# Reading a Nanobody Interface, One Mutation at a Time

The target is a nickel superoxide dismutase from Shewanella, an enzyme that disposes of superoxide; the sequence shown may be one domain of it.

Target sequence: MLAKILSQIDRRAPFATVAAHCDIPCKIYDPITAQLAVLTMIRMVDLLEELPAFESMSSNQQAQFIRLIAEKEQHGHKVKDEIRVIWGDYIKQPQLDSYPELHELVHSIMLLASKAKQHIDRTITIELLEKVNRFAEIFWLSKGIAVYVATSPYPPTEKLVYPKLES

The site combines helices, strands and loops. Its helices offer the charged residues Arg134 and Glu137 beside greasy Leu141. Strand residues Val147, Val149 and Val161 add a hydrophobic patch, and Lys164 places a positive charge in a nearby loop.

The binder is a nanobody, which meets its target mainly through three loops, CDR1 to CDR3. Its residues are numbered sequentially along the chain.

Starting design: QVQLVESGGGLVQAGGSLRLSCAASGSNAIIVLMGWYRQAPGKQRDFLAVIYFDGDTDYADSVKGRFTISRDNAKNTAYLQMNSLKVEDTAVYYCAASLSRFTDEEYWGQGTQVTVSS

Predicted complex (target, then binder):
């Protein structure tokens, strides 16, 4: 109830975050990469639903169907990989002490990402987005950074959790 | 597991002021939202004010300008300053808190009585 009321006053535009992939402990972690991967999966579902019924697809439409499925699968893997990096390398005992549900949340993200990869189902993929957004909220709160919700400025125009990065 | 304890209620004459306090305990997580509601006898519980941990606030139109919510993050305590009290402000005042902007999970205090006499 309180969260819904406050969300109506959030109007800040999202800003770009640095997404760096680093095998050395560069200490650059950002949940935006996982959030964008889920948005891409939702976009793939929307494009798949624009195709005609399977029995009515042309050969070119069948080729497009296959490419869309492959992109959705690839981004499902990316969600899991990006969440595992933050969960494995950034999340330590202080975060777990504050958010004891973190391991369960991450496990549920892994299960939903697998399910979202295997089904053309917008509802499942939205549920995945909600869990990844909660993970992003915990991430920023663990750094003492407030968050807001905004509609992303690109398809599928779903809502993301963004940090309030102010000097 | 967040426990909320309200204090500061009581009897006050119309036109007077009261300051309610709500102390939160029982969690190491940031208390993201703290807010106040009230319930008069036979009425539904009404939203009054909410404050986010960075200081952002919102108020019900019925109390805007008369009530001010604030918080002290070091004490995990929210305050409701109530000025220019009216008889119709008589109610049980409840504190609420949440650990998330996006979930419906809320924790509630037991309530504190505020009575405004004419």
């Amino acid at each position: 109830m309180l969260a819904k009321i406050l969300s109506q006053i959030d109007r800040r535009a999202p800003f770009a975050t640095v997404a760096a992939h680093c095998d050395i402990p560069c200490k650059i972690y950002d949940p935006i990469t996982a959030q964008l991967a889920v948005l891409t999966m939702i976009r793939m579902v929307d494009l798949l639903e624009e195709l005609p019924a399977f029995e009515s697809m042309s050969s070119n439409q069948q080729a497009q169907f296959i490419r869309l499925i492959a992109e959705k699968e690839q981004h499902g893997h990316k969600v899991k990989d990006e969440i595992r990096v933050i969960w494995g390398d950034y999340i330590k005992q202080p975060q777990l002490d504050s958010y004891p549900e973190l391991h369960e949340l991450v496990h549920s993200i892994m299960l939903l990402a697998s399910k979202a990869k295997q089904h053309i189902d917008r509802t499942i993929t939205i549920e995945l987005l909600e869990k990844v957004n909660r993970f992003a909220e915990i991430f920023w709160l663990s750094k003492g950074i407030a968050v807001y919700v905004a509609t992303s400025p690109y398809p599928p125009t779903e809502k993301l959790v963004y940090p309030k990065l102010e000097s | 597991q967040v426990q909320l304890v309200e204090s500061g209620g009581g009897l006050v004459q119309a036109g007077g002021s009261l300051r309610l306090s709500c102390a939160a305990s029982g969690s190491n997580a940031i208390i993201v939202l703290m807010g106040w509601y009230r319930q008069a006898p036979g009425k539904q519980r009404d939203f009054l004010a909410v404050i986010y941990f960075d200081g952002d606030t919102d108020y019900a139109d019925s109390v805007k300008g008369r009530f001010t919510i604030s918080r002290d993050n070091a004490k995990n305590t929210a305050y409701l300053q109530m000025n220019s009290l009216k008889v119709e402000d008589t109610a049980v005042y409840y504190c609420a808190a949440s650990l998330s902007r996006f979930t419906d999970e809320e924790y509630w205090g037991q309530g504190t009585q505020v009575t405004v006499s004419s």

Structures and rankings here are all computed, and no experiment stands behind them. Each candidate is compared with the incumbent, the best design so far, which at first is the starting design.

## 1. Serine at position 56

Asp56 sits in the binder's CDR2. What happens with serine in place of Asp56? The candidate is a poorer predicted binder, so the incumbent stays. Asp56 forms a salt bridge with the target's Lys164, while serine's contacts cannot be modelled with confidence. Serine carries no charge, so losing that attraction may contribute.

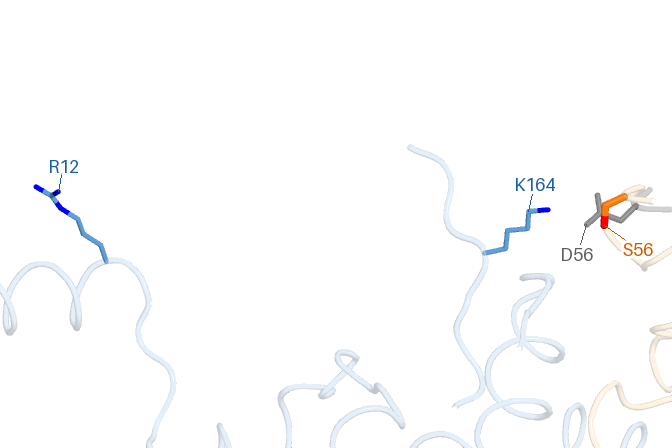
Serine (orange) in place of the binder's Asp56 (gray), with target residues Arg12 and Lys164 in blue. Here and below, any dashes link polar atoms that lie close in one sampled model; the discussion ignores those that don't recur across predictions.

## 2. Tyrosine at position 100

Ser100 lies in CDR3. Does the interface accept tyrosine in place of Ser100? This, too, is a poorer predicted binder, and the incumbent remains. Ser100 hydrogen-bonds to the target's Glu137; the model gives no dependable placement for tyrosine. Tyrosine also has a hydroxyl, but its much greater bulk may not suit the space serine fills.

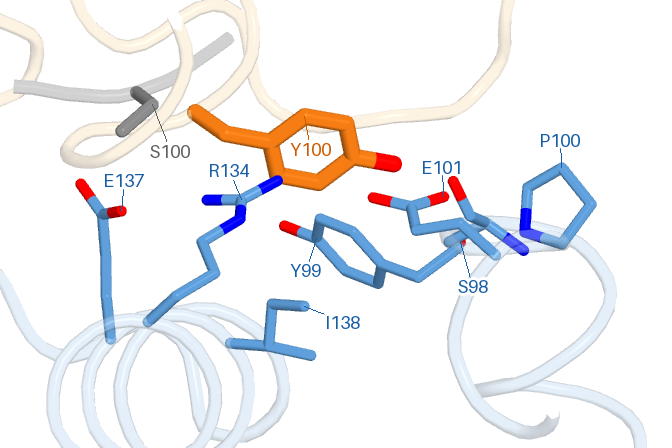
Tyrosine in place of the binder's Ser100, laid onto the earlier design's pose, with target residues including Arg134 and Glu137.

## 3. Isoleucine at position 99

Next door in CDR3 is Leu99. Can isoleucine in place of Leu99, a swap between two greasy side chains of equal size, change much? The prediction says yes: the candidate is a poorer predicted binder and is set aside. Leu99 only grazes the target's Arg134 and Leu141, and isoleucine's contacts are uncertain. These contacts do not explain the result.

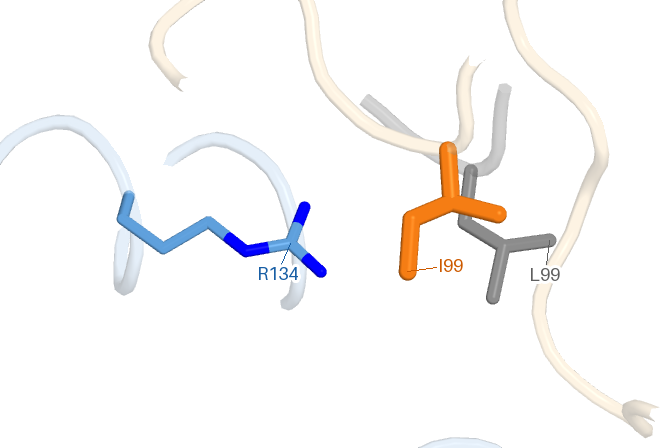
Isoleucine in place of the binder's Leu99, with target residue Arg134.

## 4. Glutamate at position 52

Tyr52, in CDR2, touches the target's Leu6 and Ala146, and its side chain hydrogen-bonds to the backbone of Val147. What does glutamate in place of Tyr52 do? It makes a better predicted binder, which becomes the incumbent. Those contacts give way to a salt bridge with the target's Lys164. Elsewhere, the binder's Asn28 loses its contacts with the target's Ser98. The likely benefit is charge: an acid suits a lysine.

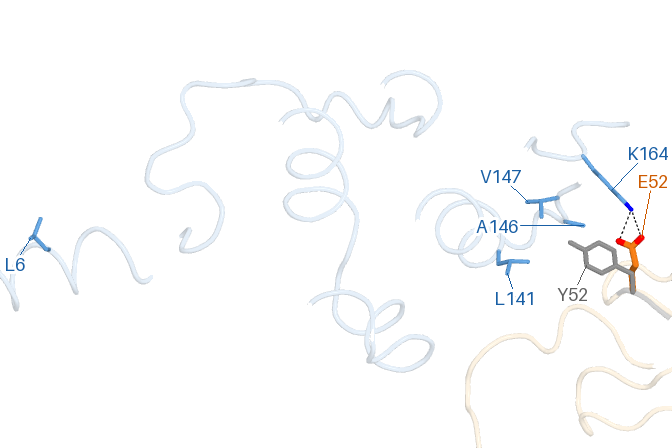
Glutamate in place of the binder's Tyr52, with target residues including Leu6, Val147 and Lys164.

## 5. Serine at position 29 with glycine at position 52

Two mutations now arrive together: serine in place of Ala29 in CDR1, and glycine in place of Glu52 in CDR2. How does the pair fare? It is a far poorer predicted binder, and the incumbent holds. Ala29 rests against the target's Tyr99, and Glu52 bridges to Lys164; neither replacement has a reliable modelled contact. Glycine cannot supply Glu52's charge, which may matter, but the pair leaves each mutation's share unknown.

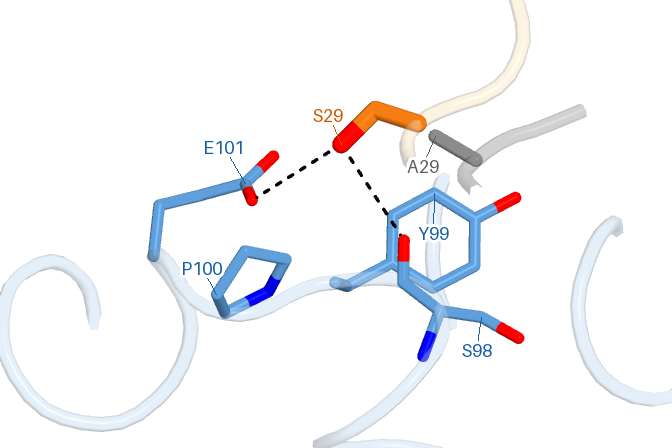
Serine in place of the binder's Ala29, with target residues including Ser98 and Tyr99.

## 6. Asparagine at position 53

Phe53, at the CDR2 tip, lies against the target's Leu141, Gly144, Ile145 and Ala146. What if asparagine stands in place of Phe53? The candidate is about as good a predicted binder as the incumbent, which is kept. Asparagine makes only light contact with Leu141 and Ala146. Perhaps the broad contact made by phenylalanine adds little to the predicted binding.

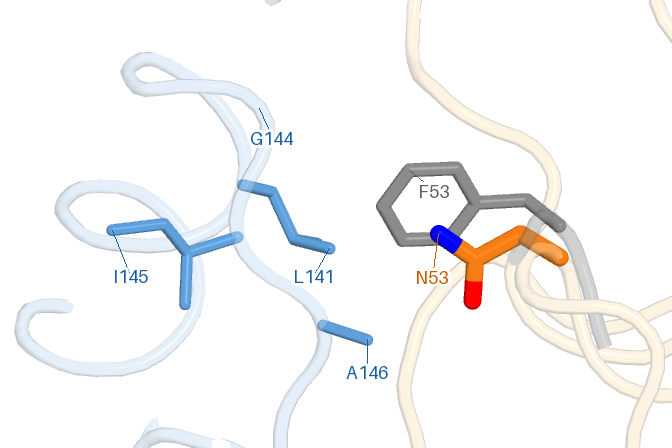
Asparagine in place of the binder's Phe53, with target residues Leu141, Gly144, Ile145 and Ala146.

## 7. Tyrosine at position 53

Would tyrosine in place of Phe53, which keeps the aromatic ring and adds a hydroxyl, behave the same way? No, it is a poorer predicted binder, and the incumbent stays. Phenylalanine's contacts with the target's Leu141 to Ala146 region have no trustworthy counterpart for tyrosine. Polarity alone is a weak explanation, since asparagine held level, so the cause stays open.

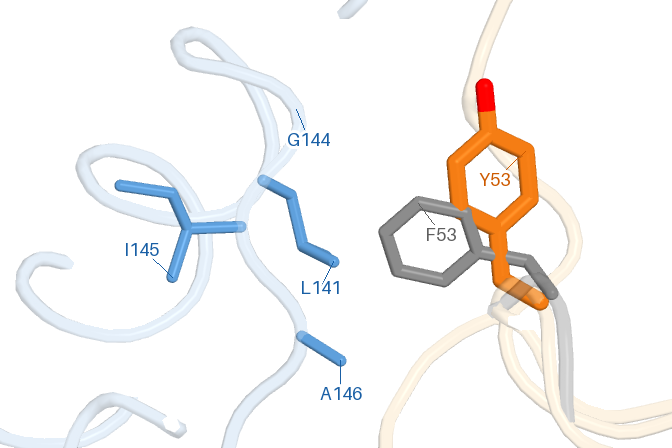
Tyrosine in place of the binder's Phe53, laid onto the earlier design's pose, with target residues Leu141, Gly144, Ile145 and Ala146.

## 8. Isoleucine at position 101

Arg101 is a positively charged CDR3 residue. What follows from isoleucine in place of Arg101? A far better predicted binder, and a new incumbent. Arg101 touches the target's Val147 and hydrogen-bonds to that residue's backbone, but its charge lies close to Lys164, also positive. Isoleucine still touches Val147, and the binder's backbone at this position keeps its hydrogen bond to Glu137. Removing the repulsion between like charges plausibly outweighs the lost side-chain hydrogen bond.

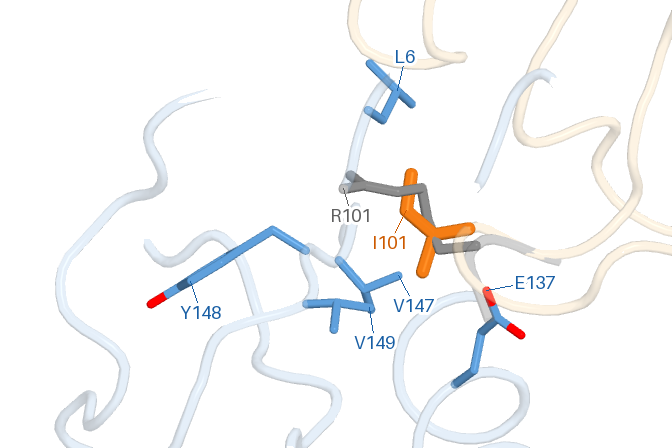
Isoleucine in place of the binder's Arg101, with the old binder laid onto the new pose and target residues including Glu137 and Val147.

## 9. Arginine at position 30 with glutamate at position 54

Here are two more mutations at once: arginine in place of Ile30 in CDR1, and glutamate in place of Asp54 in CDR2. Where does the pair land? It is a poorer predicted binder, and the incumbent is retained. Ile30 touches the target's Leu141, and its backbone hydrogen-bonds to Tyr99; Arg30 touches Gly144 instead. Glu54 keeps Asp54's contact with Ala146 and its salt bridge with Lys164. The whole pose shifts, however, so neither mutation can be blamed alone.

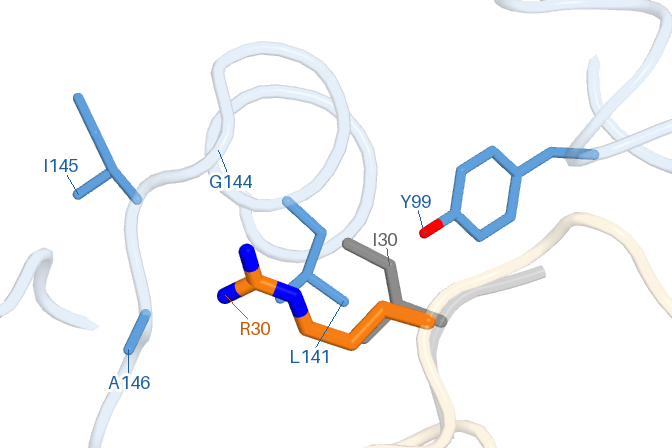
Arginine in place of the binder's Ile30, with target residues including Tyr99, Leu141 and Gly144.

## 10. Alanine at position 33

Leu33, in CDR1, has no steady contact with the target in the incumbent. Does alanine in place of Leu33 matter, then? Considerably: the candidate is a far poorer predicted binder and goes no further. Alanine has no steady contact either. Elsewhere, the binder's Phe102 loses its contacts with the target's Arg134 and Glu137, while Ile101 gains Tyr148 and Val149. Leucine's extra bulk may help indirectly, but the contacts cannot settle it.

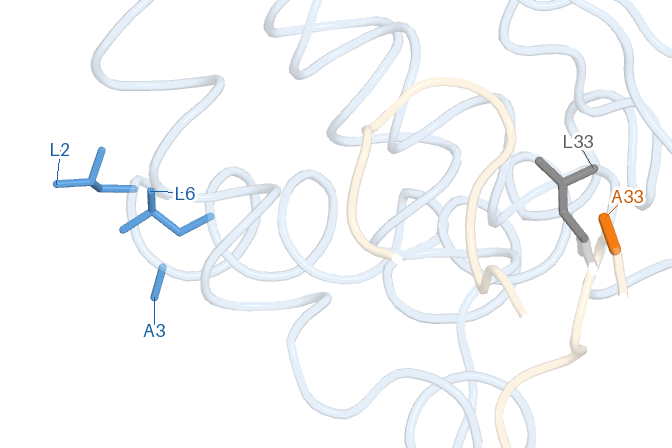
Alanine in place of the binder's Leu33, with target residues Leu2, Ala3 and Leu6.

## 11. Glycine at position 100

Tyrosine has already been tried at this CDR3 position. What about the opposite extreme, glycine in place of Ser100? It is a far poorer predicted binder, leaving the incumbent unchanged. Serine's hydrogen bond to the target's Glu137 disappears, leaving glycine only glancing contacts. Phe102 also stops resting against Glu137, though its backbone gains a hydrogen bond there. Glycine has no side chain to replace serine's hydroxyl, a likely part of the loss.

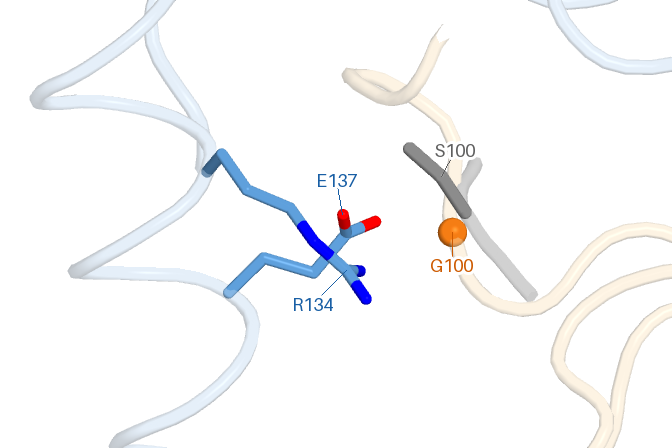
Glycine in place of the binder's Ser100, with target residues Arg134 and Glu137.

## 12. Isoleucine at position 99, on a newer incumbent

The incumbent has changed since this CDR3 mutation was first tried. Does isoleucine in place of Leu99 now give a different answer? It remains a poorer predicted binder, and the incumbent stands. The backbone at position 99 hydrogen-bonds to the target's Arg134 both before and after, and Ala29 even gains a backbone hydrogen bond with Ser98. Nothing in these contacts accounts for the drop.

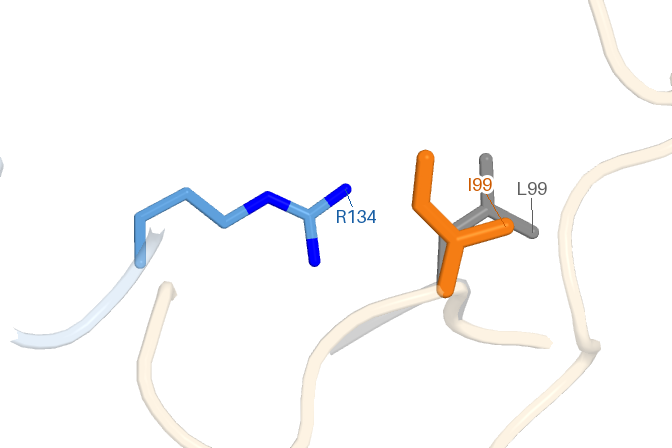
Isoleucine in place of the binder's Leu99, with target residue Arg134.

## 13. Leucine at positions 56 and 103

Consider leucine in place of Asp56 in CDR2 together with leucine in place of Thr103 in CDR3. What does the pair do? It is a better predicted binder and becomes the incumbent. Asp56's salt bridge with the target's Lys164 shrinks to a light touch by Leu56. Thr103 had no steady contact, whereas Leu103 rests against Glu130 and Arg134. That new contact may offset the lost salt bridge, but the mutations were not separated.

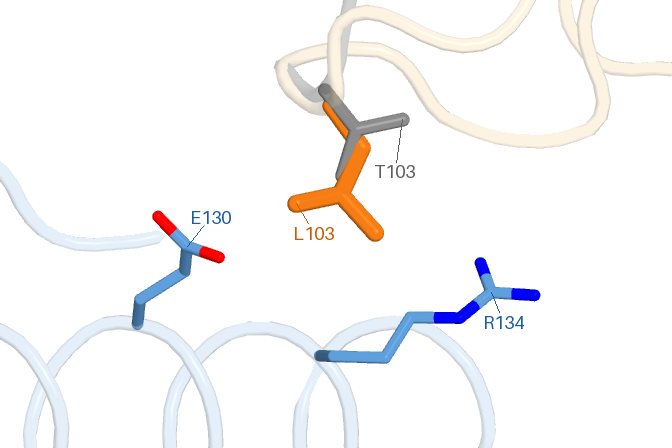
Leucine in place of the binder's Thr103, with target residues Glu130 and Arg134.

## 14. Tyrosine at position 54

Asp54, in CDR2, touches the target's Ala146 and forms a salt bridge with Lys164. What if tyrosine comes in place of Asp54? The result is a far poorer predicted binder, and the incumbent is kept. Tyrosine still touches Ala146, adds Ile145, and hydrogen-bonds to the backbone of Gly144. It cannot replace the negative charge facing Lys164, which probably costs more than those contacts return.

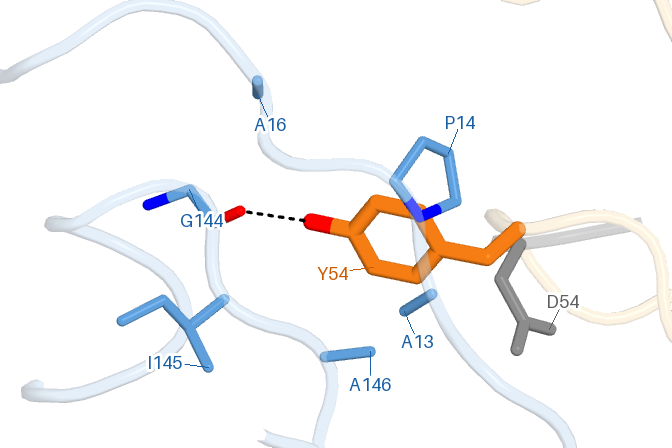
Tyrosine in place of the binder's Asp54, with the old binder laid onto the new pose and target residues including Gly144, Ile145 and Ala146.

## 15. Proline at position 53 with glycine at position 100

How does the incumbent take proline in place of Phe53 in CDR2 alongside glycine in place of Ser100 in CDR3? The double mutant is a far poorer predicted binder and is dropped. Phe53 now only skims the target's Gly144 and Ala146, while Ser100 hydrogen-bonds to Glu137. Neither replacement has a well-defined contact. Losing serine's hydroxyl again fits the fall, but proline's share is unresolved.

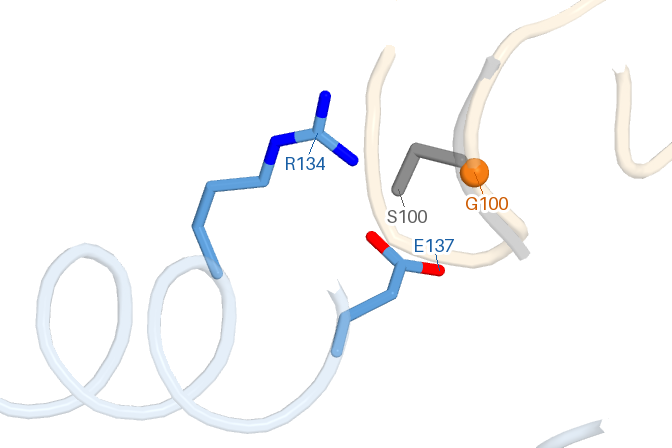
Glycine in place of the binder's Ser100, laid onto the earlier design's pose, with target residues Arg134 and Glu137.

## 16. Aspartate at position 102

Phe102, in CDR3, touches the target's Asn133, Arg134, Glu137, Val149 and Val161. Can aspartate in place of Phe102 serve there? It is a far poorer predicted binder, so the incumbent survives. Aspartate has no confidently modelled contacts. A small, charged side chain is a poor match for the two valines, and its negative charge is unlikely to suit Glu137.

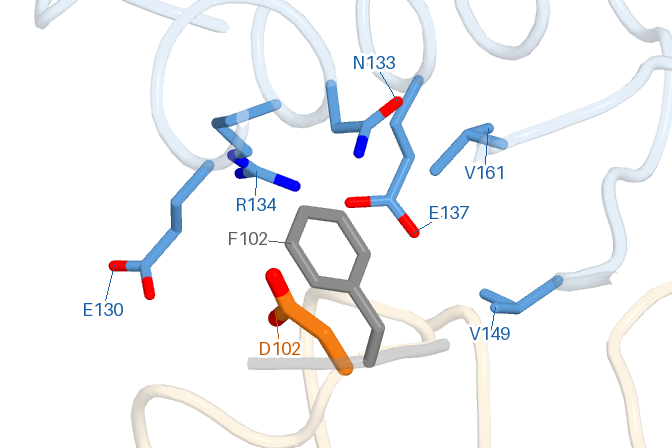
Aspartate in place of the binder's Phe102, laid onto the earlier design's pose, with target residues including Glu137, Val149 and Val161.

## What this target wants from a binder

The overall best is the design carrying Glu52, Leu56, Ile101 and Leu103, a far better predicted binder than the starting design.

Final design: QVQLVESGGGLVQAGGSLRLSCAASGSNAIIVLMGWYRQAPGKQRDFLAVIEFDGLTDYADSVKGRFTISRDNAKNTAYLQMNSLKVEDTAVYYCAASLSIFLDEEYWGQGTQVTVSS

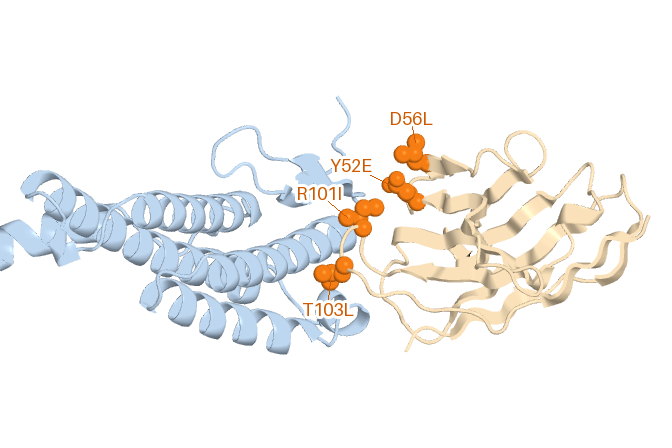
The whole final complex, target pale blue and binder pale orange, with side chains that differ from the start as orange spheres.

The predictions favor negative charge in CDR2 facing the target's Lys164. Glutamate at 52 and aspartate at 54 both supply it, and tyrosine at 54 is to be avoided. Position 56 is less clear: serine did worse alone, yet leucine was accepted alongside Leu103.

In CDR3, the predictions favor serine at 100, small but able to hydrogen-bond to Glu137; both tyrosine and glycine fared worse. At 101 they favor greasy isoleucine beside Val147 over a positive charge near Lys164. At 102 they favor phenylalanine against Val149 and Val161, not an acid. Leucine at 103 looks useful against Glu130 and Arg134, though it was never tested alone.

Leucine is also favored at 33 and 99, for reasons the contacts do not reveal. Position 53 tolerates asparagine but not tyrosine. In CDR1, Ala29 and Ile30 are sensible to keep, but their replacements were tried only in pairs, so that advice is tentative.